# Nanobody swaps at a strand and helix of a GyrI-like protein

An arginine projects from between two valines on a helix of the target, a GyrI-like small molecule binding domain-containing protein from Methanosarcina. This helix and a neighbouring strand form the site for a 122-residue nanobody, the binder, which approaches mainly through its CDR3 loop. All structures and binding outcomes here are computed, not measured.

Target sequence: MRAMPAARVVSVIYRGPYPGVEAVYNRVFSYLEENNLETFGPSRELYFSDPAEVPEEELTTETQIQVRER

Starting binder: QVQLQESGGGLVQPGGSLRLSCSASGSVSSIDEMGWYRQALGKQRELVANIDSDGRTTYIDSVKGRFTISRDNAKNMVYLQMNSLKPEDTAVYFCNALRITRGRSLIFDNYWGQGTQVTVSS

Folding the sequences together gives this model.
């Protein structure tokens, strides 16, 4: 009987103002390639800070990227 | 924390040159990439040039051949030499630093300076 495994996830934590986020995604894809991983299914974004309540430089976002080995 | 301070902006005639400097201070031991972005009035901030820790550079097409980014890793400085300046280069120029931590998670810490105004006008 096969157990239901948790999805394999690479957690990406971004801290700081949103300008420059595109370069971050390029670095994430390079990391996946270097580790023989590919994206698999949808990603999930978690916002740990409210822009109305914290300075931009303290903003924190997590993106959980579902992956599998290639 | 990393603090970034730009200098070298100003008013210059078309065809002129400026050299921007940016110093990084604070927890600077592991900055992976540094670069310059610019924001013209009414427009979104755009990448101008980036340099990684290996010295690899990237530039947007409109500045290639005119702008040169360089980095002094020992001093945590980044420079932008801007030659043959055009009115369309007028913008606030922001220094940027990116720290990348690789562990259980990929952690990106993205830091910005306050910006320096570059104005190219007759």
């Amino acid at each position: 009987m096969r157990a239901m495994p948790a999805a394999r996830v690479v957690s990406v934590i971004y801290r700081g103002p949103y300008p420059g986020v595109e370069a971050v995604y390029n670095r994430v894809f390079s990391y996946l390639e270097e580790n023989n991983l590919e994206t698999f299914g949808p990603s999930r974004e978690l916002y740990f800070s409210d822009p109305a309540e914290v300075p931009e430089e303290e903003l924190t976002t997590e993106t959980q990227i579902q992956v599998r080995e290639r | 924390q990393v603090q970034l301070q730009e200098s070298g902006g100003g008013l210059v005639q078309p065809g002129g040159s400026l050299r921007l400097s940016c110093s990084a201070s604070g927890s600077v031991s592991s900055i992976d990439e540094m670069g310059w972005y610019r924001q013209a009035l009414g427009k979104q901030r755009e990448l101008v040039a980036n340099i990684d820790s290996d010295g690899r550079t990237t530039y947007i097409d409109s500045v290639k051949g005119r702008f040169t980014i360089s980095r002094d890793n020992a001093k945590n400085m980044v420079y932008l030499q801007m030659n043959s300046l055009k009115p369309e280069d007028t913008a606030v120029y922001f220094c940027n630093a990116l720290r990348i931590t690789r562990g259980r998670s990929l952690i990106f810490d993205n830091y910005w300076g306050q910006g320096t105004q570059v104005t190219v006008s007759s």

Numbering is sequential along each chain and follows no antibody scheme. Each variant is made from, and compared with, the best design so far, called the working design.

## CDR3 along the target strand

With S105N in place, the target is predicted to be engaged less well than by the starting design. Binder S105 hydrogen-bonds to target S11 and lies against S11 and I13. The variant has no reliable pose, but the larger amide may fit poorly so close to the strand.

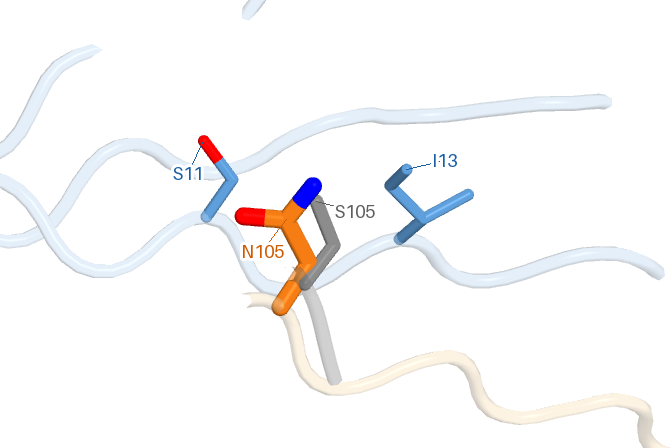
S105N beside target S11 and I13, with the old side chain gray, the new one orange and target residues blue. Throughout, dashed lines are the polar contacts of just the one model drawn; the text goes by what most predictions agree on, which may be fewer bonds.

The S105L variant is a far worse predicted binder than the starting design, which is retained. Leucine cannot replace the serine hydroxyl's bond to target S11, and the pose is again uncertain. Both swaps suggest that a small polar residue suits this position.

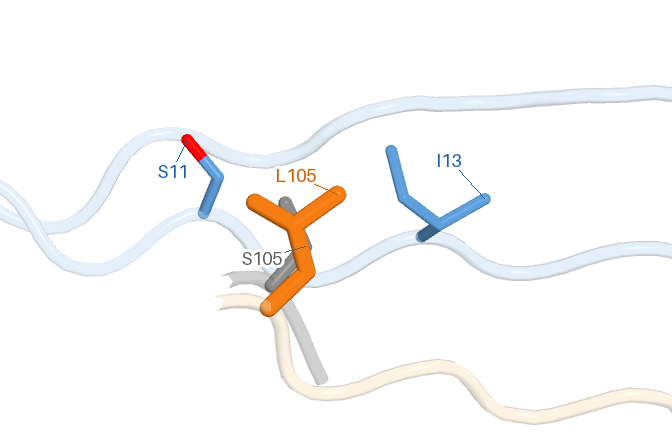
S105L with target S11 and I13.

The modelled interface after L106P is plausibly more stable, and this variant becomes the working design. Binder L106 contacts target V12, V28 and Y31 and forms backbone hydrogen bonds with S11 and I13. In a shifted pose, proline keeps the backbone link to S11 and rests on V10 and Y31.

Binder S105 loses its contacts with target S11 and I13, while binder R102 reaches target Y31 and binder R104 gains a backbone hydrogen bond to target R8, despite their like charges. Binder F108 moves its backbone pairing from target I13 and R15 to S11 and I13. Proline's rigid ring may favor this new alignment along the strand.

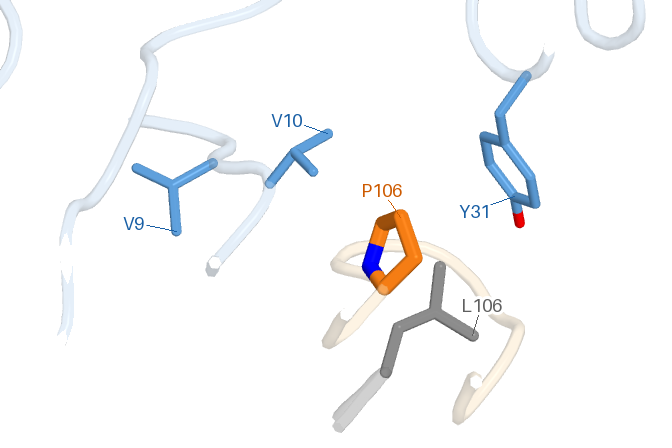
L106P with target V9, V10 and Y31, the old binder laid onto the new pose.

The P106E variant is predicted to be a weaker binder than the working design. Glutamate preserves proline's contacts and adds a salt bridge to target R8 and a hydrogen bond to Y31, but binder R104 loses its hold on R8. The added polar contacts apparently do not repay that loss or the loss of the ring.

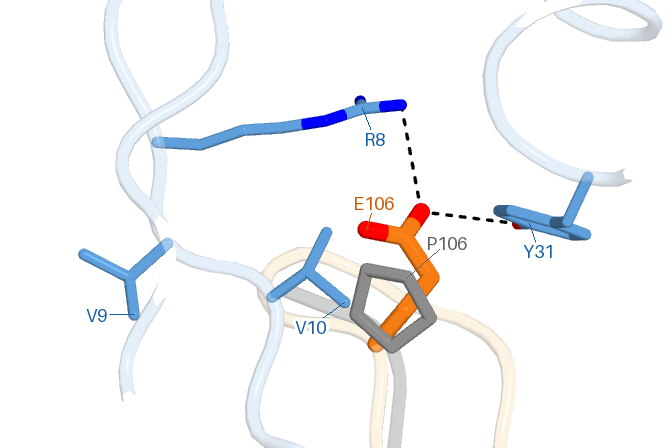
P106E with target R8, V9, V10 and Y31.

## CDR3 across the strand and helix

The F108Q swap severely compromises predicted affinity. In the working design, binder F108 sits among target V10 and V12 on the strand and V28 and Y31 on the helix. No dependable pose emerges for glutamine, whose polar amide is probably a poor match for this hydrophobic patch.

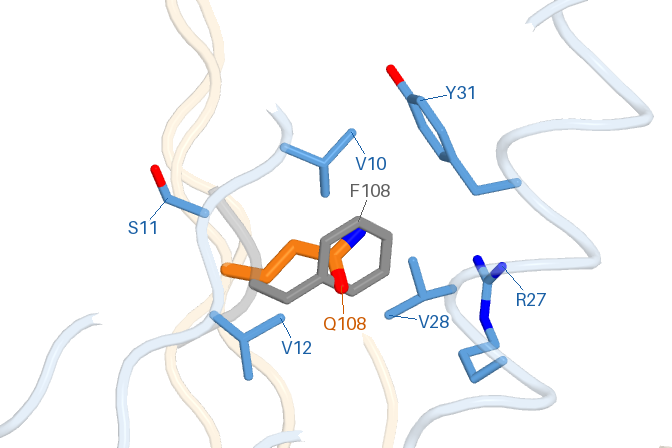
F108Q laid onto the earlier pose, with target V10, S11, V12, R27, V28 and Y31.

Carrying D109F, the binder is expected to bind about as well as the working design, and the swap is not kept. Phenylalanine lies against target I13, as aspartate does, but gives up the salt bridge to R15. Binder R102 leaves target Y31, and binder N110 loses a backbone hydrogen bond to target R15. New contacts from binder framework residues Y37, R45 and W112 to target A23, G20 and Y14, respectively, may compensate.

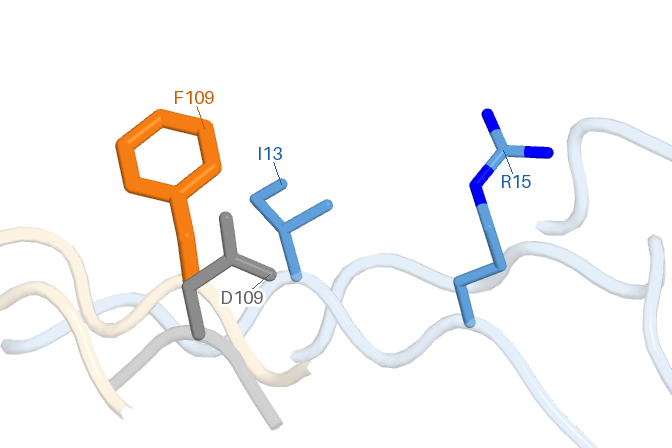
D109F with target I13 and R15.

With F108Y in place, predicted engagement of the target is far worse than with the working design. Tyrosine adds only a hydroxyl to the ring, yet the variant cannot be placed reliably. The target's valine-lined patch may offer that group neither room nor a hydrogen-bond partner.

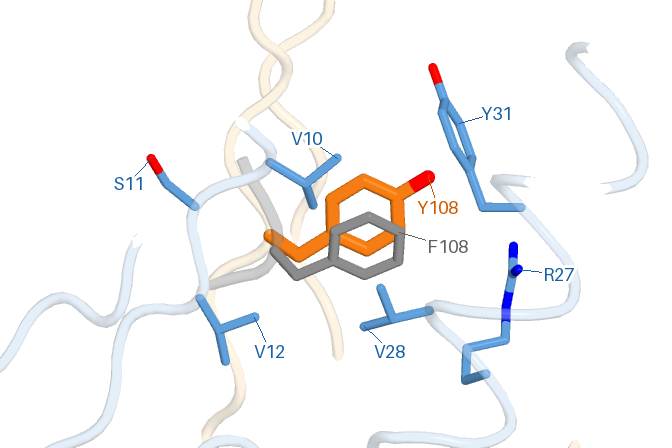
F108Y laid onto the earlier pose, with target V10, S11, V12, R27, V28 and Y31.

The I100G variant is computed to be a much worse binder than the working design. Binder I100 only grazes target R27 and Y31, so its contacts do not explain the size of the loss. The variant's pose is uncertain, and glycine may make CDR3 too flexible to hold its shape.

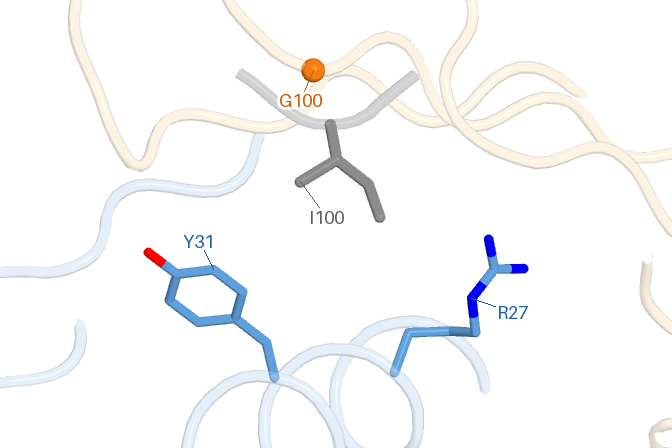
I100G with target R27 and Y31.

The modelled interface after P106M is plausibly far less stable. Methionine touches target Y31, loses proline's packing against V10, and pairs its backbone with S11 and I13, as leucine did. The pose shifts: binder S105 regains target S11, binder F108 returns to target Y14, and binder R104 loses its bond to target R8. This partial return to the starting arrangement suggests that proline helps hold the newer one.

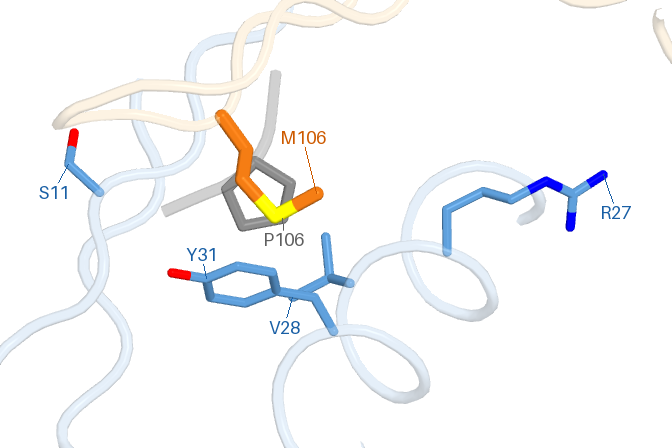
P106M with target S11, R27, V28 and Y31, the old binder laid onto the new pose.

The F108V variant is predicted to be a far weaker binder than the working design. It yields no trustworthy pose. Valine is hydrophobic, but probably too short to span the patch from target V10 and V12 to V28 and Y31 as phenylalanine does.

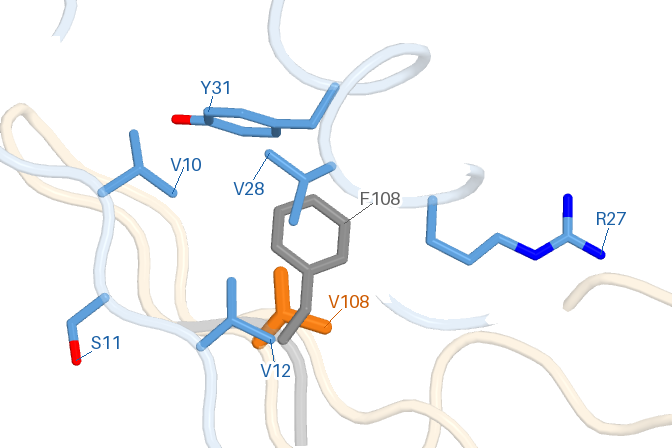
F108V with target V10, S11, V12, R27, V28 and Y31.

The F108R swap sharply reduces computed affinity. The pose is unresolved, but in phenylalanine's place arginine would bring a positive charge among the target's valines and near target R27. Length alone appears to be no substitute for a nonpolar ring.

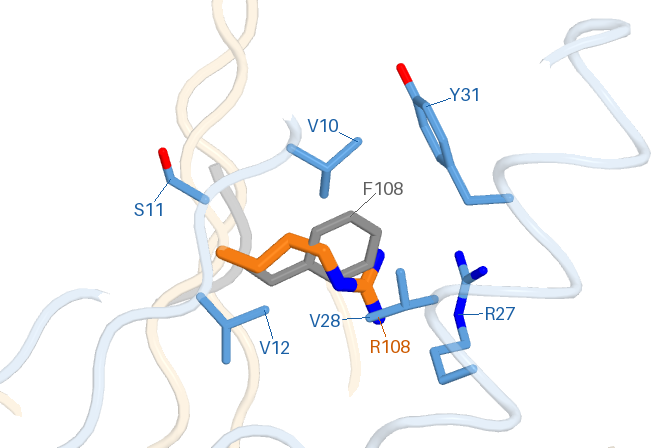
F108R laid onto the earlier pose, with target V10, S11, V12, R27, V28 and Y31.

Carrying P106N, the binder is expected to bind far worse than the working design. Its placement is uncertain. Asparagine offers neither proline's backbone restraint nor its nonpolar surface for target V10 and Y31, and either loss could contribute.

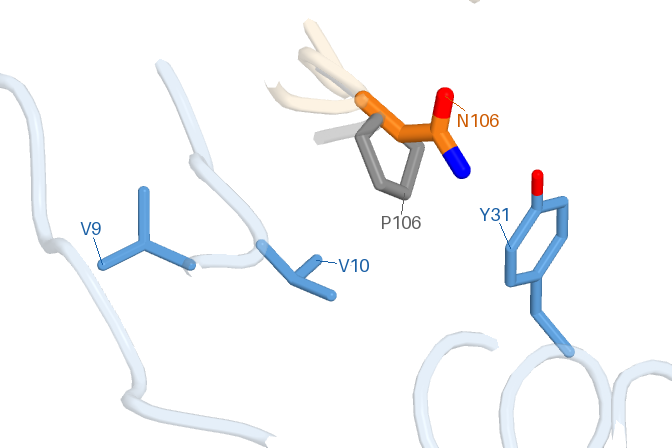
P106N laid onto the earlier pose, with target V9, V10 and Y31.

With F108T in place, the target is predicted to be engaged much less well than by the working design. The binder adopts a different pose, in which threonine keeps only the backbone pairing with target S11. Packing against V10, V12, V28 and Y31 disappears, consistent with the phenyl ring anchoring the loop.

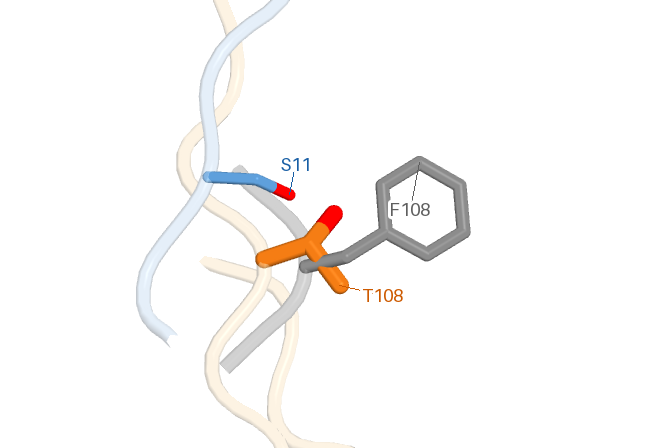
F108T with target S11, the old binder laid onto the new pose.

The F108D variant is a far worse predicted binder than the working design. No reliable pose is found. Aspartate would probably leave much of the ring's space empty, and burying its charge among the target's valines would be costly.

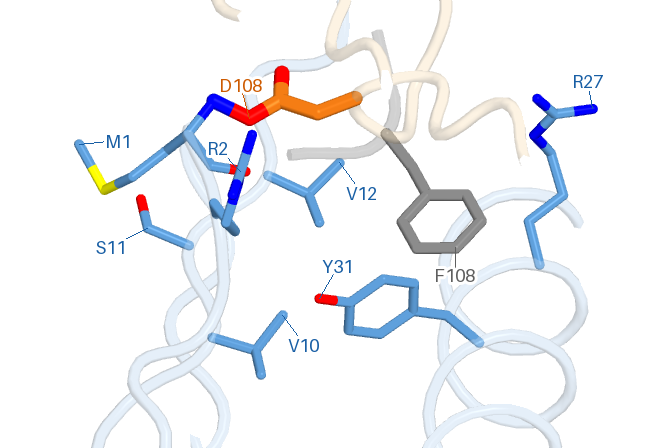
F108D with target M1, R2, V10, S11, V12, R27 and Y31.

## The CDR3 base and adjoining framework

The modelled interface after D109Q is plausibly far more stable, and L106P+D109Q becomes the working design. Glutamine keeps aspartate's packing against target I13 without the salt bridge to R15. Binder N110 loses a backbone hydrogen bond to that arginine, and binder Y111 no longer rests on it. Meanwhile, binder Y37 and R45 gain contacts with target G20 and P17, and the salt bridge to target R27 passes from binder E33 to D32.

A neutral polar residue may let the framework settle more favorably against the target. Removing the charge is not a sufficient explanation, since D109F also does so without a predicted gain.

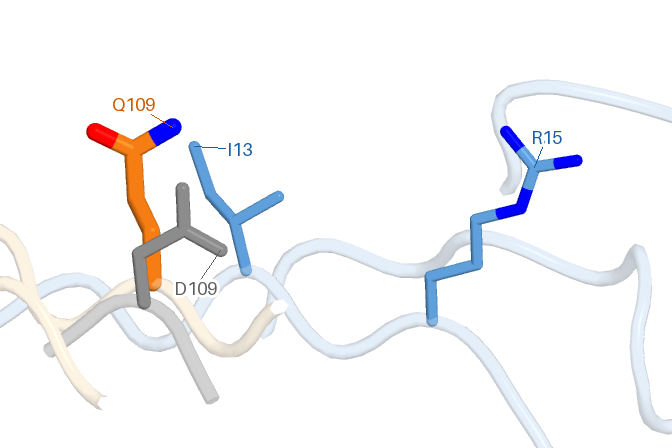
D109Q with target I13 and R15.

The N110I variant is computed to be a weaker binder than the working design and is not kept. Both residues pair with the backbone of target I13 and touch Y14. Isoleucine adds packing against V12, G20 and V24 but loses asparagine's hydrogen bond to the R15 backbone. Binder Y37 and R45 change partners, and the salt bridge to target R27 returns to binder E33. The amide's bond may position this region better than extra hydrophobic contact can.

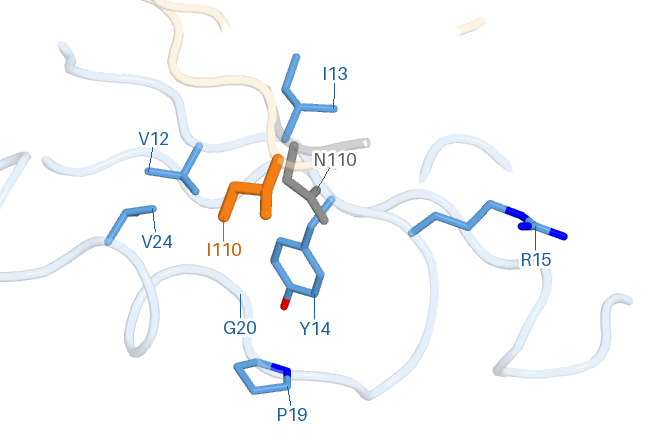
N110I with target V12, I13, Y14, R15, P19, G20 and V24.

## The whole interface

The best design overall is L106P+D109Q, which has a confidently modelled interface and is predicted to bind far better than the start.

Final binder: QVQLQESGGGLVQPGGSLRLSCSASGSVSSIDEMGWYRQALGKQRELVANIDSDGRTTYIDSVKGRFTISRDNAKNMVYLQMNSLKPEDTAVYFCNALRITRGRSPIFQNYWGQGTQVTVSS

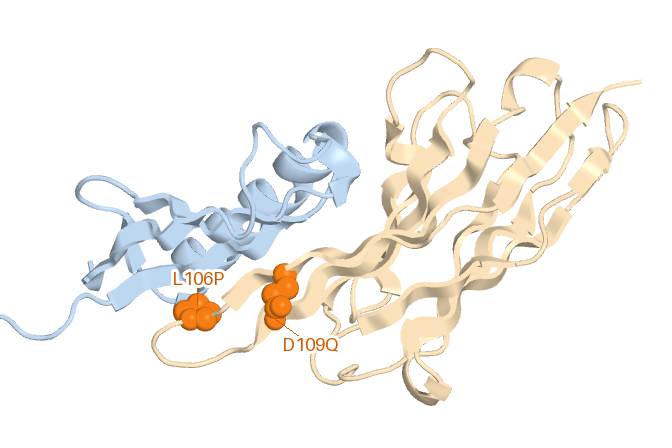
The final complex, with the target pale blue, the binder pale orange and the side chains that differ from the start as orange spheres.

The predictions favor a CDR3 that pairs its backbone with target S11 and I13 and sets binder F108 among target V10, V12, V28 and Y31. That position appears to need a nonpolar aromatic ring, as every smaller, polar or charged replacement tried, and even tyrosine, fares far worse. Elsewhere in the binder, they favor rigid proline at 106, neutral glutamine at 109 and hydrogen-bonding asparagine at 110. Framework Y37, R45 and W112 extend the interface around target P17 to G20, though no swap tests them.

The predictions argue against glycine at binder position 100 and, at least in the starting pose, against enlarging S105. They also caution against adding a salt bridge or hydrophobic contact at the expense of the interactions that appear to align the loop with the strand.